Scientist: The target is a globin, with this sequence: MTRQRVSLGPERKPWVRIAPDGSEVVVDTLYDLVGSDWFDELAKRFYDGVAADSVLRPLYPDDLDGPTHRLSGFLRQYWGGPADYSAERGHPRLRMRHAPYVIGSEQRDAWLQCMATALAGGGLAPIAESAVMEYFQSAAQHLVNAPD

The starting design is a 94-residue minibinder: SEIEREIEEIEAEIRELEAELKKLQKIQKILFAIRRFLWKRLREVPPGSEEAERIERQLEIVRDKLFEVWMKIEMILNRLDYLKYKLEELRAQQ

The predicted pose of the binder on its target:
């Protein structure tokens, strides 16, 4: 068995991978479990949801590639990946945004639903998926800047 | 002069947002550094101890602040993209 030492931090959960011999391998972080490409795919699924959501769509540019790249980079670093996230931006011409900058409970709930849908497509074991979703639910409570 | 006035107002808003963006980016880097420090500290104390519990609460605060700062940065970047596009459009009308 190649079980790794598990961190006891509140932002870390035991992450388990099944080795080719059937044994469980405990890894330190979600990033170690799923790797970079998983976060790229998560961010893409999330912004596919944003593109179809009438509440969220006005908050974002016409081209969602920049936001998708930045979300993937932030989440990779947050979940244990390399410290190489930066506010990199694509600078495509002809982007347009019209919405006032307001985040209320309606935007928060839409955001969480898009993320829940994106996570459901990610192939995590249910306990790992719930742990990640609990993070977003807790963190998103602090996004509302307009009363409900 | 009306187009010129609008250009000046947009340029002023861009400068203000870029200054705020720089501030938030610095705060974000500091928050990641604090989290790394607290995480290392947590490994050094007995699991379940009072000190471990205090560190875990601090990590939760930093986690929530990291997400808040990230979202503020994203909204500023979105508005900057709009303002820079609009500025190019107005300059082309001169």
């Amino acid at each position: 068995m190649t079980r790794q030492r598990v961190s006891l931090g509140p932002e870390r959960k035991p992450w388990v991978r099944i080795a080719p011999d059937g044994s469980e391998v405990v890894v330190d972080t979600l990033y170690d479990l799923v790797g970079s490409d998983w976060f790229d795919e998560l961010a893409k699924r999330f912004y596919d949801g944003v593109a179809a959501d009438s509440v969220l769509r006005p908050l974002y540019p016409d081209d969602l590639d920049g936001p998708t790249h930045r979300l993937s980079g932030f989440l990779r670093q947050y979940w244990g990946g390399p410290a190489d996230y930066s506010a990199e931006r694509g600078h495509p011409r002809l982007r347009m945004r019209h919405a006032p900058y307001v985040i209320g409970s309606e935007q928060r709930d839409a955001w969480l639903q898009c993320m829940a849908t994106a996570l459901a497509g990610g192939g995590l074991a249910p306990i790992a998926e719930s742990a990640v979703m609990e993070y977003f639910q807790s963190a998103a409570q602090h996004l509302v800047n307009a009363p409900d | 002069s009306e187009i010129e006035r609008e250009i000046e107002e947009i340029e002023a808003e861009i400068r203000e947002l870029e200054a705020e963006l720089k501030k938030l980016q610095k705060i974000q880097k500091i928050l990641f550094a604090i989290r790394r420090f607290l995480w290392k500290r947590l490994r050094e104390v007995p699991p379940g101890s009072e000190e471990a519990e205090r560190i875990e609460r601090q990590l939760e605060i930093v986690r929530d602040k990291l997400f808040e700062v990230w979202m503020k940065i994203e909204m500023i970047l979105n508005r900057l993209d709009y303002l820079k596009y609009k500025l190019e459009e107005l300059r082309a009308q001169q």

How does it sit?

Colleague: All structures and outcomes here are computed, not measured. Of the binder's two helices, the second supplies most of the interface. Its Phe67, Trp70 and Met71 cover a hydrophobic patch including target Phe74, Trp111 and Leu143, while its Glu74 pairs with target Arg70.

Scientist: What does Glu68Val/Trp70Leu do to the binder?

Colleague: Glu68 grazes target Leu143, and Trp70 lies against target Leu71, Phe74 and Trp111. The pair is predicted to weaken binding greatly, so the start remains the current lead. Val68 meets target His142, but Leu70 keeps only Phe74. Leucine probably underfills the patch, though this design cannot separate the mutations.

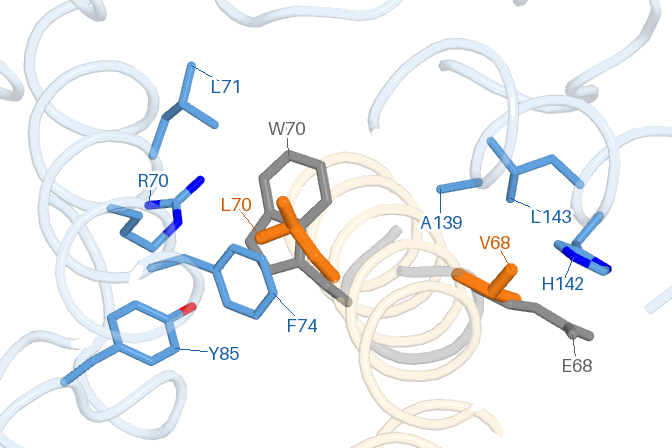
Glu68Val/Trp70Leu near target Leu71, Phe74 and His142, with old side chains gray, new ones orange and target residues blue. Throughout, dashed lines are the polar contacts of just the one model drawn; the discussion ignores those that don't recur across predictions.

Scientist: And Arg63Met?

Colleague: Arg63 touches target Glu11, Tyr78 and Tyr135. The modelled interface improves, making this the current lead. The pose shifts, and Met63 rests against target Pro10 and both tyrosines, with a backbone hydrogen bond to Tyr78. An uncharged, flexible chain likely suits these rings better.

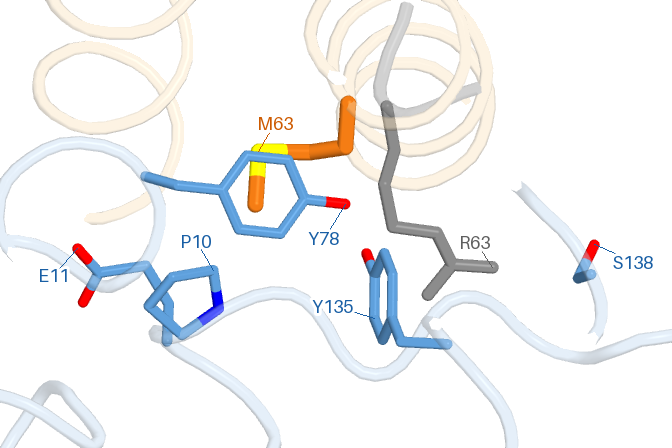
Arg63Met beside target Pro10, Tyr78 and Tyr135.

Scientist: What about Phe32Ser?

Colleague: Phe32, on the first helix, covers target Phe74, Gln77 and Tyr78. Serine is predicted to weaken binding and is dropped. It only brushes Gln77, apparently too short to reach the aromatic rings.

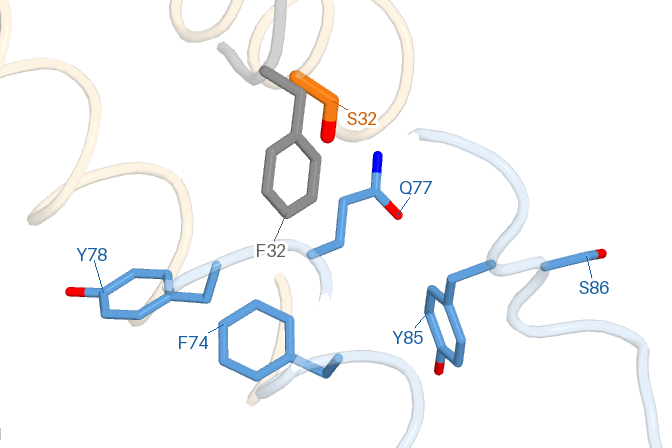
Phe32Ser beside target Phe74, Gln77 and Tyr78.

Scientist: How does Glu88Tyr fare?

Colleague: Glu88 forms a salt bridge with target Arg93. Predicted binding hardly changes, and the current lead stays. Tyrosine finds no lasting partner, suggesting that the bridge contributes little.

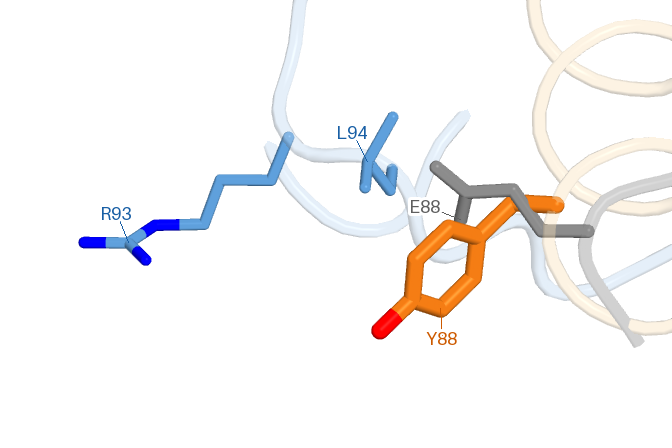
Glu88Tyr near target Arg93 and Leu94.

Scientist: And Phe32Arg/Met63Gly?

Colleague: Both original residues touch target Tyr78, with Phe32 also reaching target Phe74 and Met63 reaching target Tyr135. The modelled interface deteriorates sharply, so neither mutation is kept. Arg32 hydrogen-bonds to target Gln77, and Gly63 scarcely reaches the tyrosines. Both give up hydrophobic packing, and glycine may also loosen the helix.

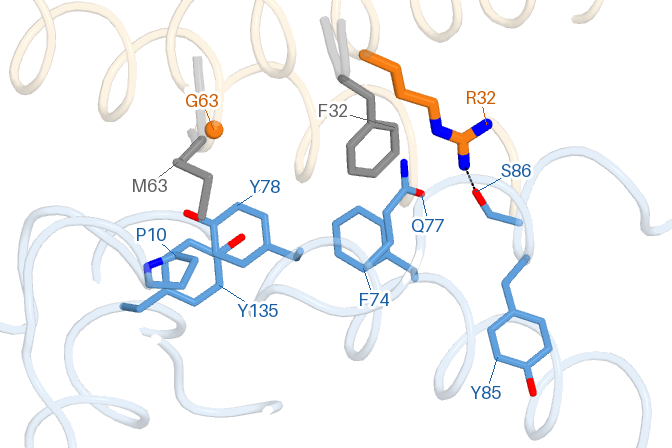
Phe32Arg/Met63Gly with target Phe74, Gln77, Tyr78 and Tyr135.

Scientist: What happens with Phe32Trp/Asp81Asn?

Colleague: Phe32 occupies that same aromatic patch, while Asp81 touches target Leu94 and Met96. This design is predicted to weaken binding greatly and is set aside. It cannot be placed reliably on the target, so contacts offer no explanation, and neither mutation can be singled out.

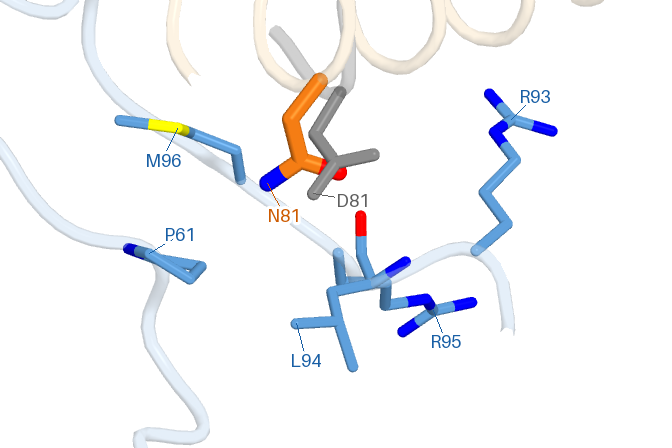
Asp81Asn near target Leu94 and Met96, with the variant laid onto the earlier design's pose.

Scientist: What about Glu53Lys/Tyr82Phe?

Colleague: Glu53 has no consistent target partner, while Tyr82 lies along target Met96, His98, Ala99 and Pro100. Together the mutations are predicted to strengthen binding, and both join the current lead. Lys53 also lacks a partner, and Phe82 meets target Arg97, His98 and Ala99. Elsewhere, binder Leu42 and Pro47 reach the target loop from Gly9 to Glu11. Either losing the hydroxyl or reversing the charge could be responsible.

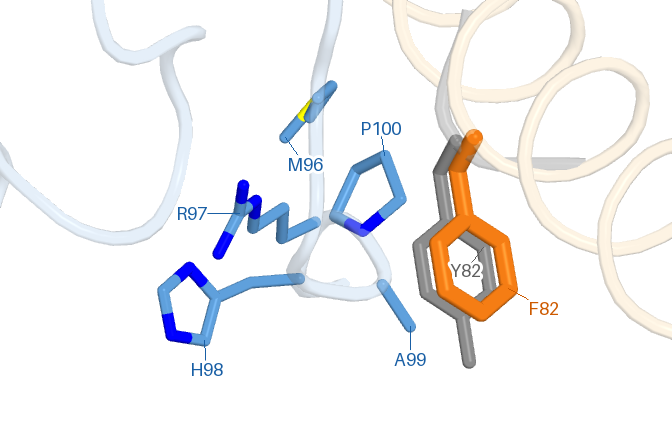
Tyr82Phe beside target Arg97, His98 and Ala99.

Scientist: And Glu68Val/Lys84Glu?

Colleague: Glu68 now rests on target His142, and Lys84 grazes target Arg93. The modelled interface improves, and both carry forward. Val68 keeps the histidine contact, while Glu84 forms a salt bridge with target Arg89. Matching charges is a plausible reason, though valine may contribute. Its presence here also suggests that Trp70Leu drives the loss in the earlier pairing.

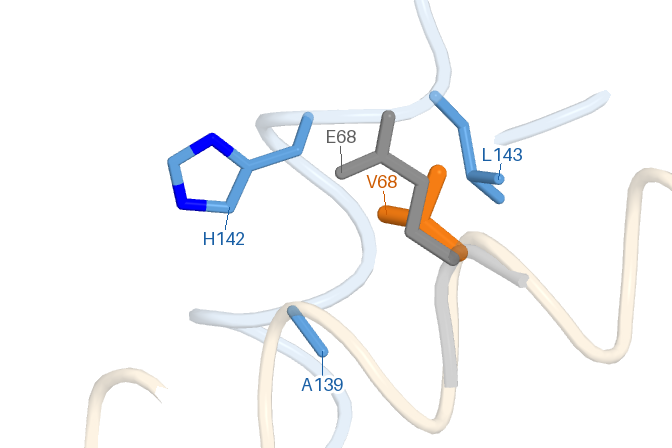
Glu68Val near target Ala139, His142 and Leu143.

Scientist: What does Glu60Asn do?

Colleague: Glu60 makes a salt bridge to target Arg5 and touches target Tyr135. Predicted binding stays about level, so glutamate remains. Asn60 hydrogen-bonds to Tyr135 and makes a backbone hydrogen bond with Arg5, perhaps offsetting the lost charge pair.

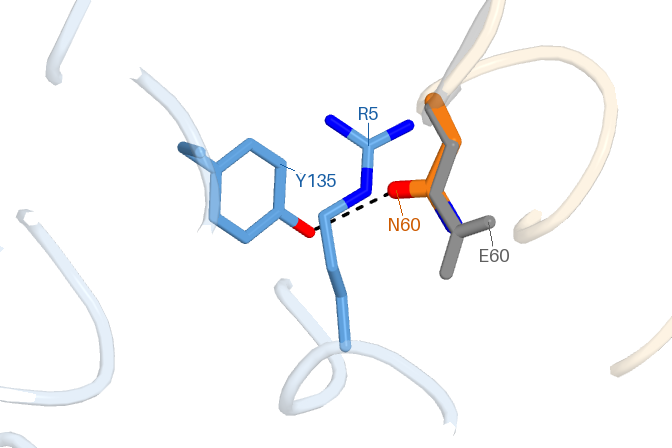
Glu60Asn with target Arg5 and Tyr135.

Scientist: How about Phe32Val/Ile73Glu?

Colleague: Phe32 still covers target Phe74, Gln77 and Tyr78, and Ile73 touches target Ala87. The modelled interface deteriorates severely, and the current lead stands. Val32 loses both rings, and the binder's contacts with target Gly9 through Glu11 disappear. Glu73 retains Ala87. Lost aromatic packing would fit the serine result, but a charge beside alanine may also cost something.

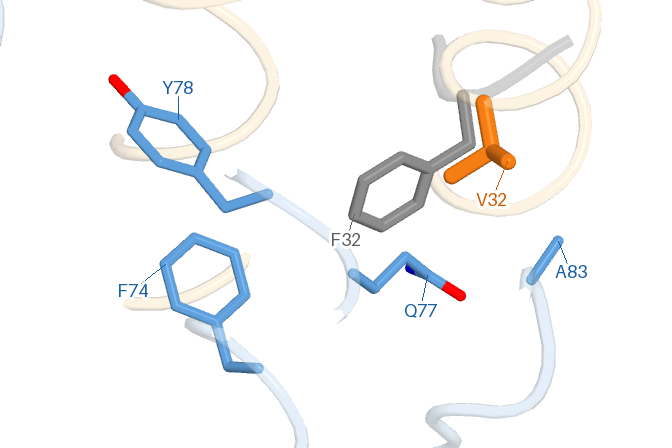
Phe32Val near target Phe74, Gln77, Tyr78 and Ala83.

Scientist: And Met75Trp/Tyr85Arg?

Colleague: Met75 touches target Ile103, and binder Tyr85 leans on target Arg95 and Met96. The combination is predicted to weaken binding markedly and is not kept. Trp75 spreads onto target Leu59 and Tyr101, but Arg85 has no stable partner, and binder Trp70 loses target Trp111. Crowding by the new tryptophan or repulsion from the arginine-rich target loop could explain it.

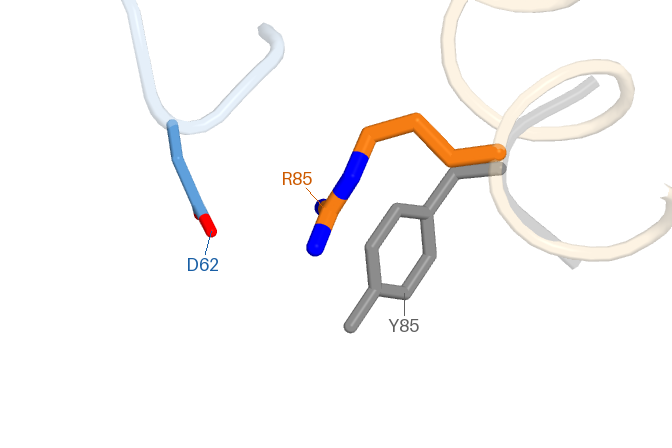
Tyr85Arg with target Asp62, the old binder laid onto the new pose.

Scientist: What happens with Glu60Gln/Met63Arg?

Colleague: Glu60 pairs with target Arg5, and Met63 now nestles among target Leu8, Tyr78, Trp79 and Tyr135. The modelled interface deteriorates, so both are dropped. Each new residue hydrogen-bonds to target Ser138, but Arg63 loses Leu8 and Trp79, and Arg5 loses its salt bridges to binder positions 60 and 64. The new bonds apparently cannot compensate, consistent with the earlier preference for methionine.

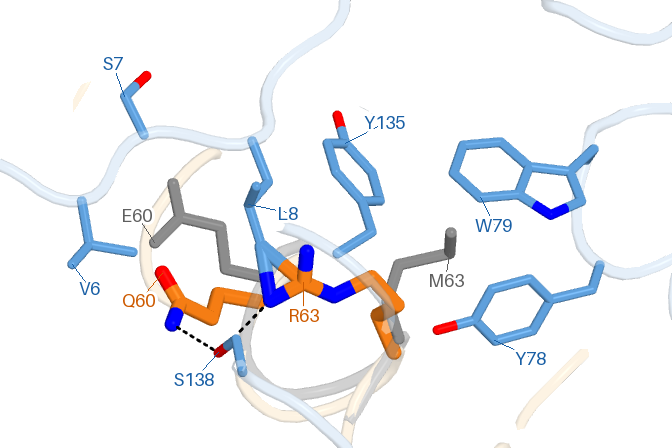
Glu60Gln/Met63Arg among target Leu8, Tyr78, Trp79, Tyr135 and Ser138.

Scientist: What about Phe82Trp?

Colleague: Phe82 now contacts target Arg97 and Ala99. Predicted binding is much the same, and phenylalanine stays. Trp82 meets target Met96, His98 and Ala99, so this loop seems to accept a larger ring without rewarding it.

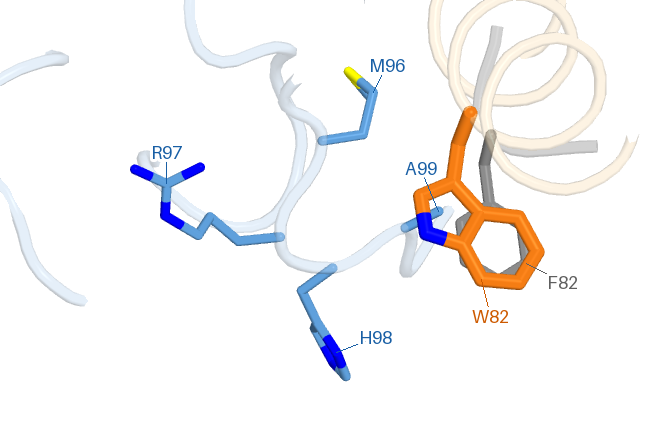
Phe82Trp beside target Met96 through Ala99.

Scientist: And Glu88Gln?

Colleague: In the current lead, Glu88 has no persistent target contact. The modelled interface holds steady, and the mutation is not adopted. Glutamine is equally unengaged, again suggesting a peripheral position.

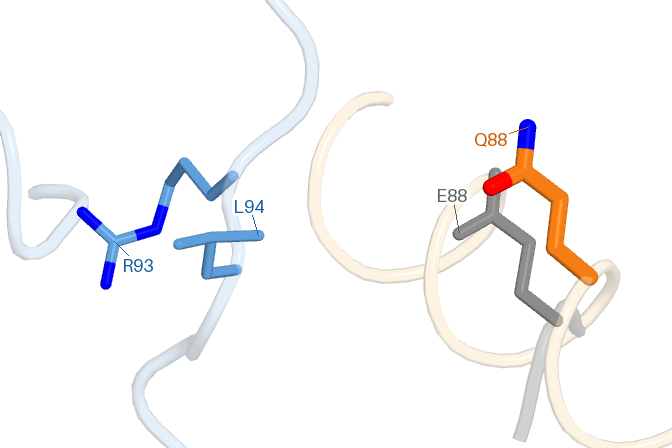
Glu88Gln near target Arg93 and Leu94.

Scientist: How does Met71Phe/Met75Val fare?

Colleague: Met71 lies against target Trp111 and Leu143, and Met75 against target Ile103. Little change in binding is predicted, so both methionines remain. Val75 loses contact, while Phe71 keeps its predecessor's partners and adds Ile103. The ring may cover what valine vacates.

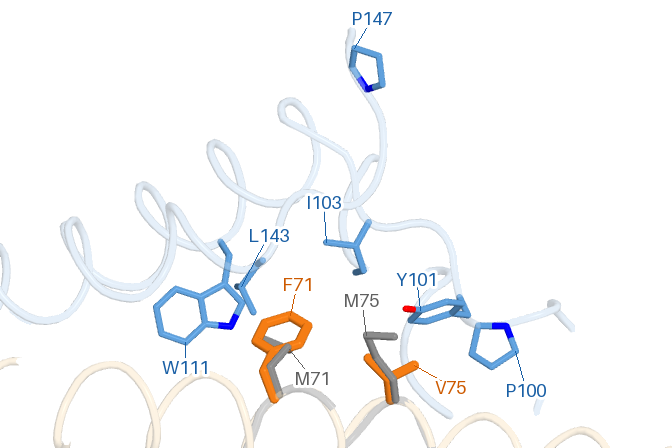
Met71Phe/Met75Val with target Ile103, Trp111 and Leu143.

Scientist: What does Leu77Met do?

Colleague: Leu77 rests against target Arg70 and Arg89. Predicted binding is essentially unchanged, and leucine stays. Met77 also reaches target Ala87 and Glu88, while Arg89 switches a salt bridge from binder Glu18 to Asp81. Either nonpolar chain seems adequate.

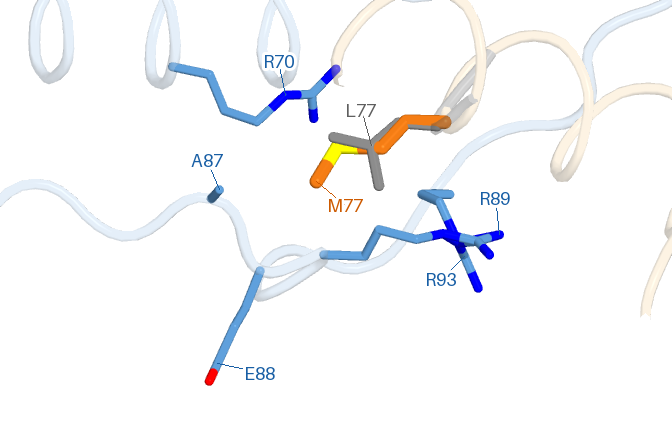
Leu77Met among target Arg70, Ala87, Glu88 and Arg89.

Scientist: Which design is best overall?

Colleague: The one carrying Glu53Lys/Arg63Met/Glu68Val/Tyr82Phe/Lys84Glu, a combination predicted to strengthen binding greatly over the start: SEIEREIEEIEAEIRELEAELKKLQKIQKILFAIRRFLWKRLREVPPGSEEAKRIERQLEIVMDKLFVVWMKIEMILNRLDFLEYKLEELRAQQ

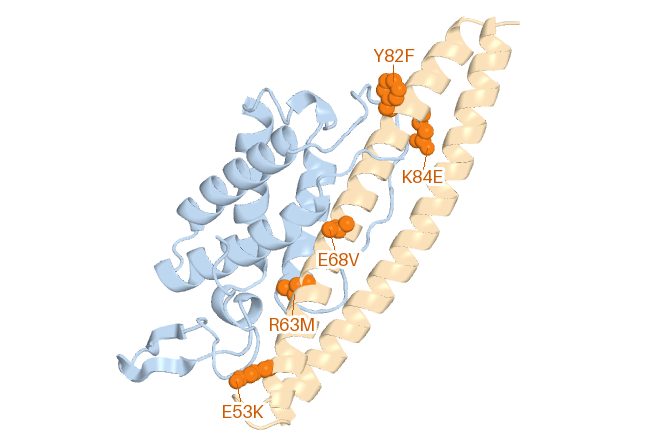
The final complex, with the target pale blue, the binder pale orange and side chains that differ from the start as orange spheres.

Scientist: So what does this target want from a binder?

Colleague: The predictions favor a well-filled hydrophobic center. The clearest preferences are phenylalanine at binder position 32 and methionine at 63, both against target Tyr78. Binder Phe67, Trp70 and Met71 cover the patch around target Trp111, and a ring at 82 suits the loop around target Ala99. At the edges, binder Glu60, Glu74 and Glu84 complement target arginines, although asparagine serves about as well at 60. Positions 77 and 88 tolerate the changes tried.

The predictions argue against small side chains at 32 and arginine at 63. Less certainly, because the mutations come in pairs, they also disfavor arginine or tryptophan at 32, glycine at 63, shrinking Trp70, and combining extra bulk at 75 with a positive charge at 85.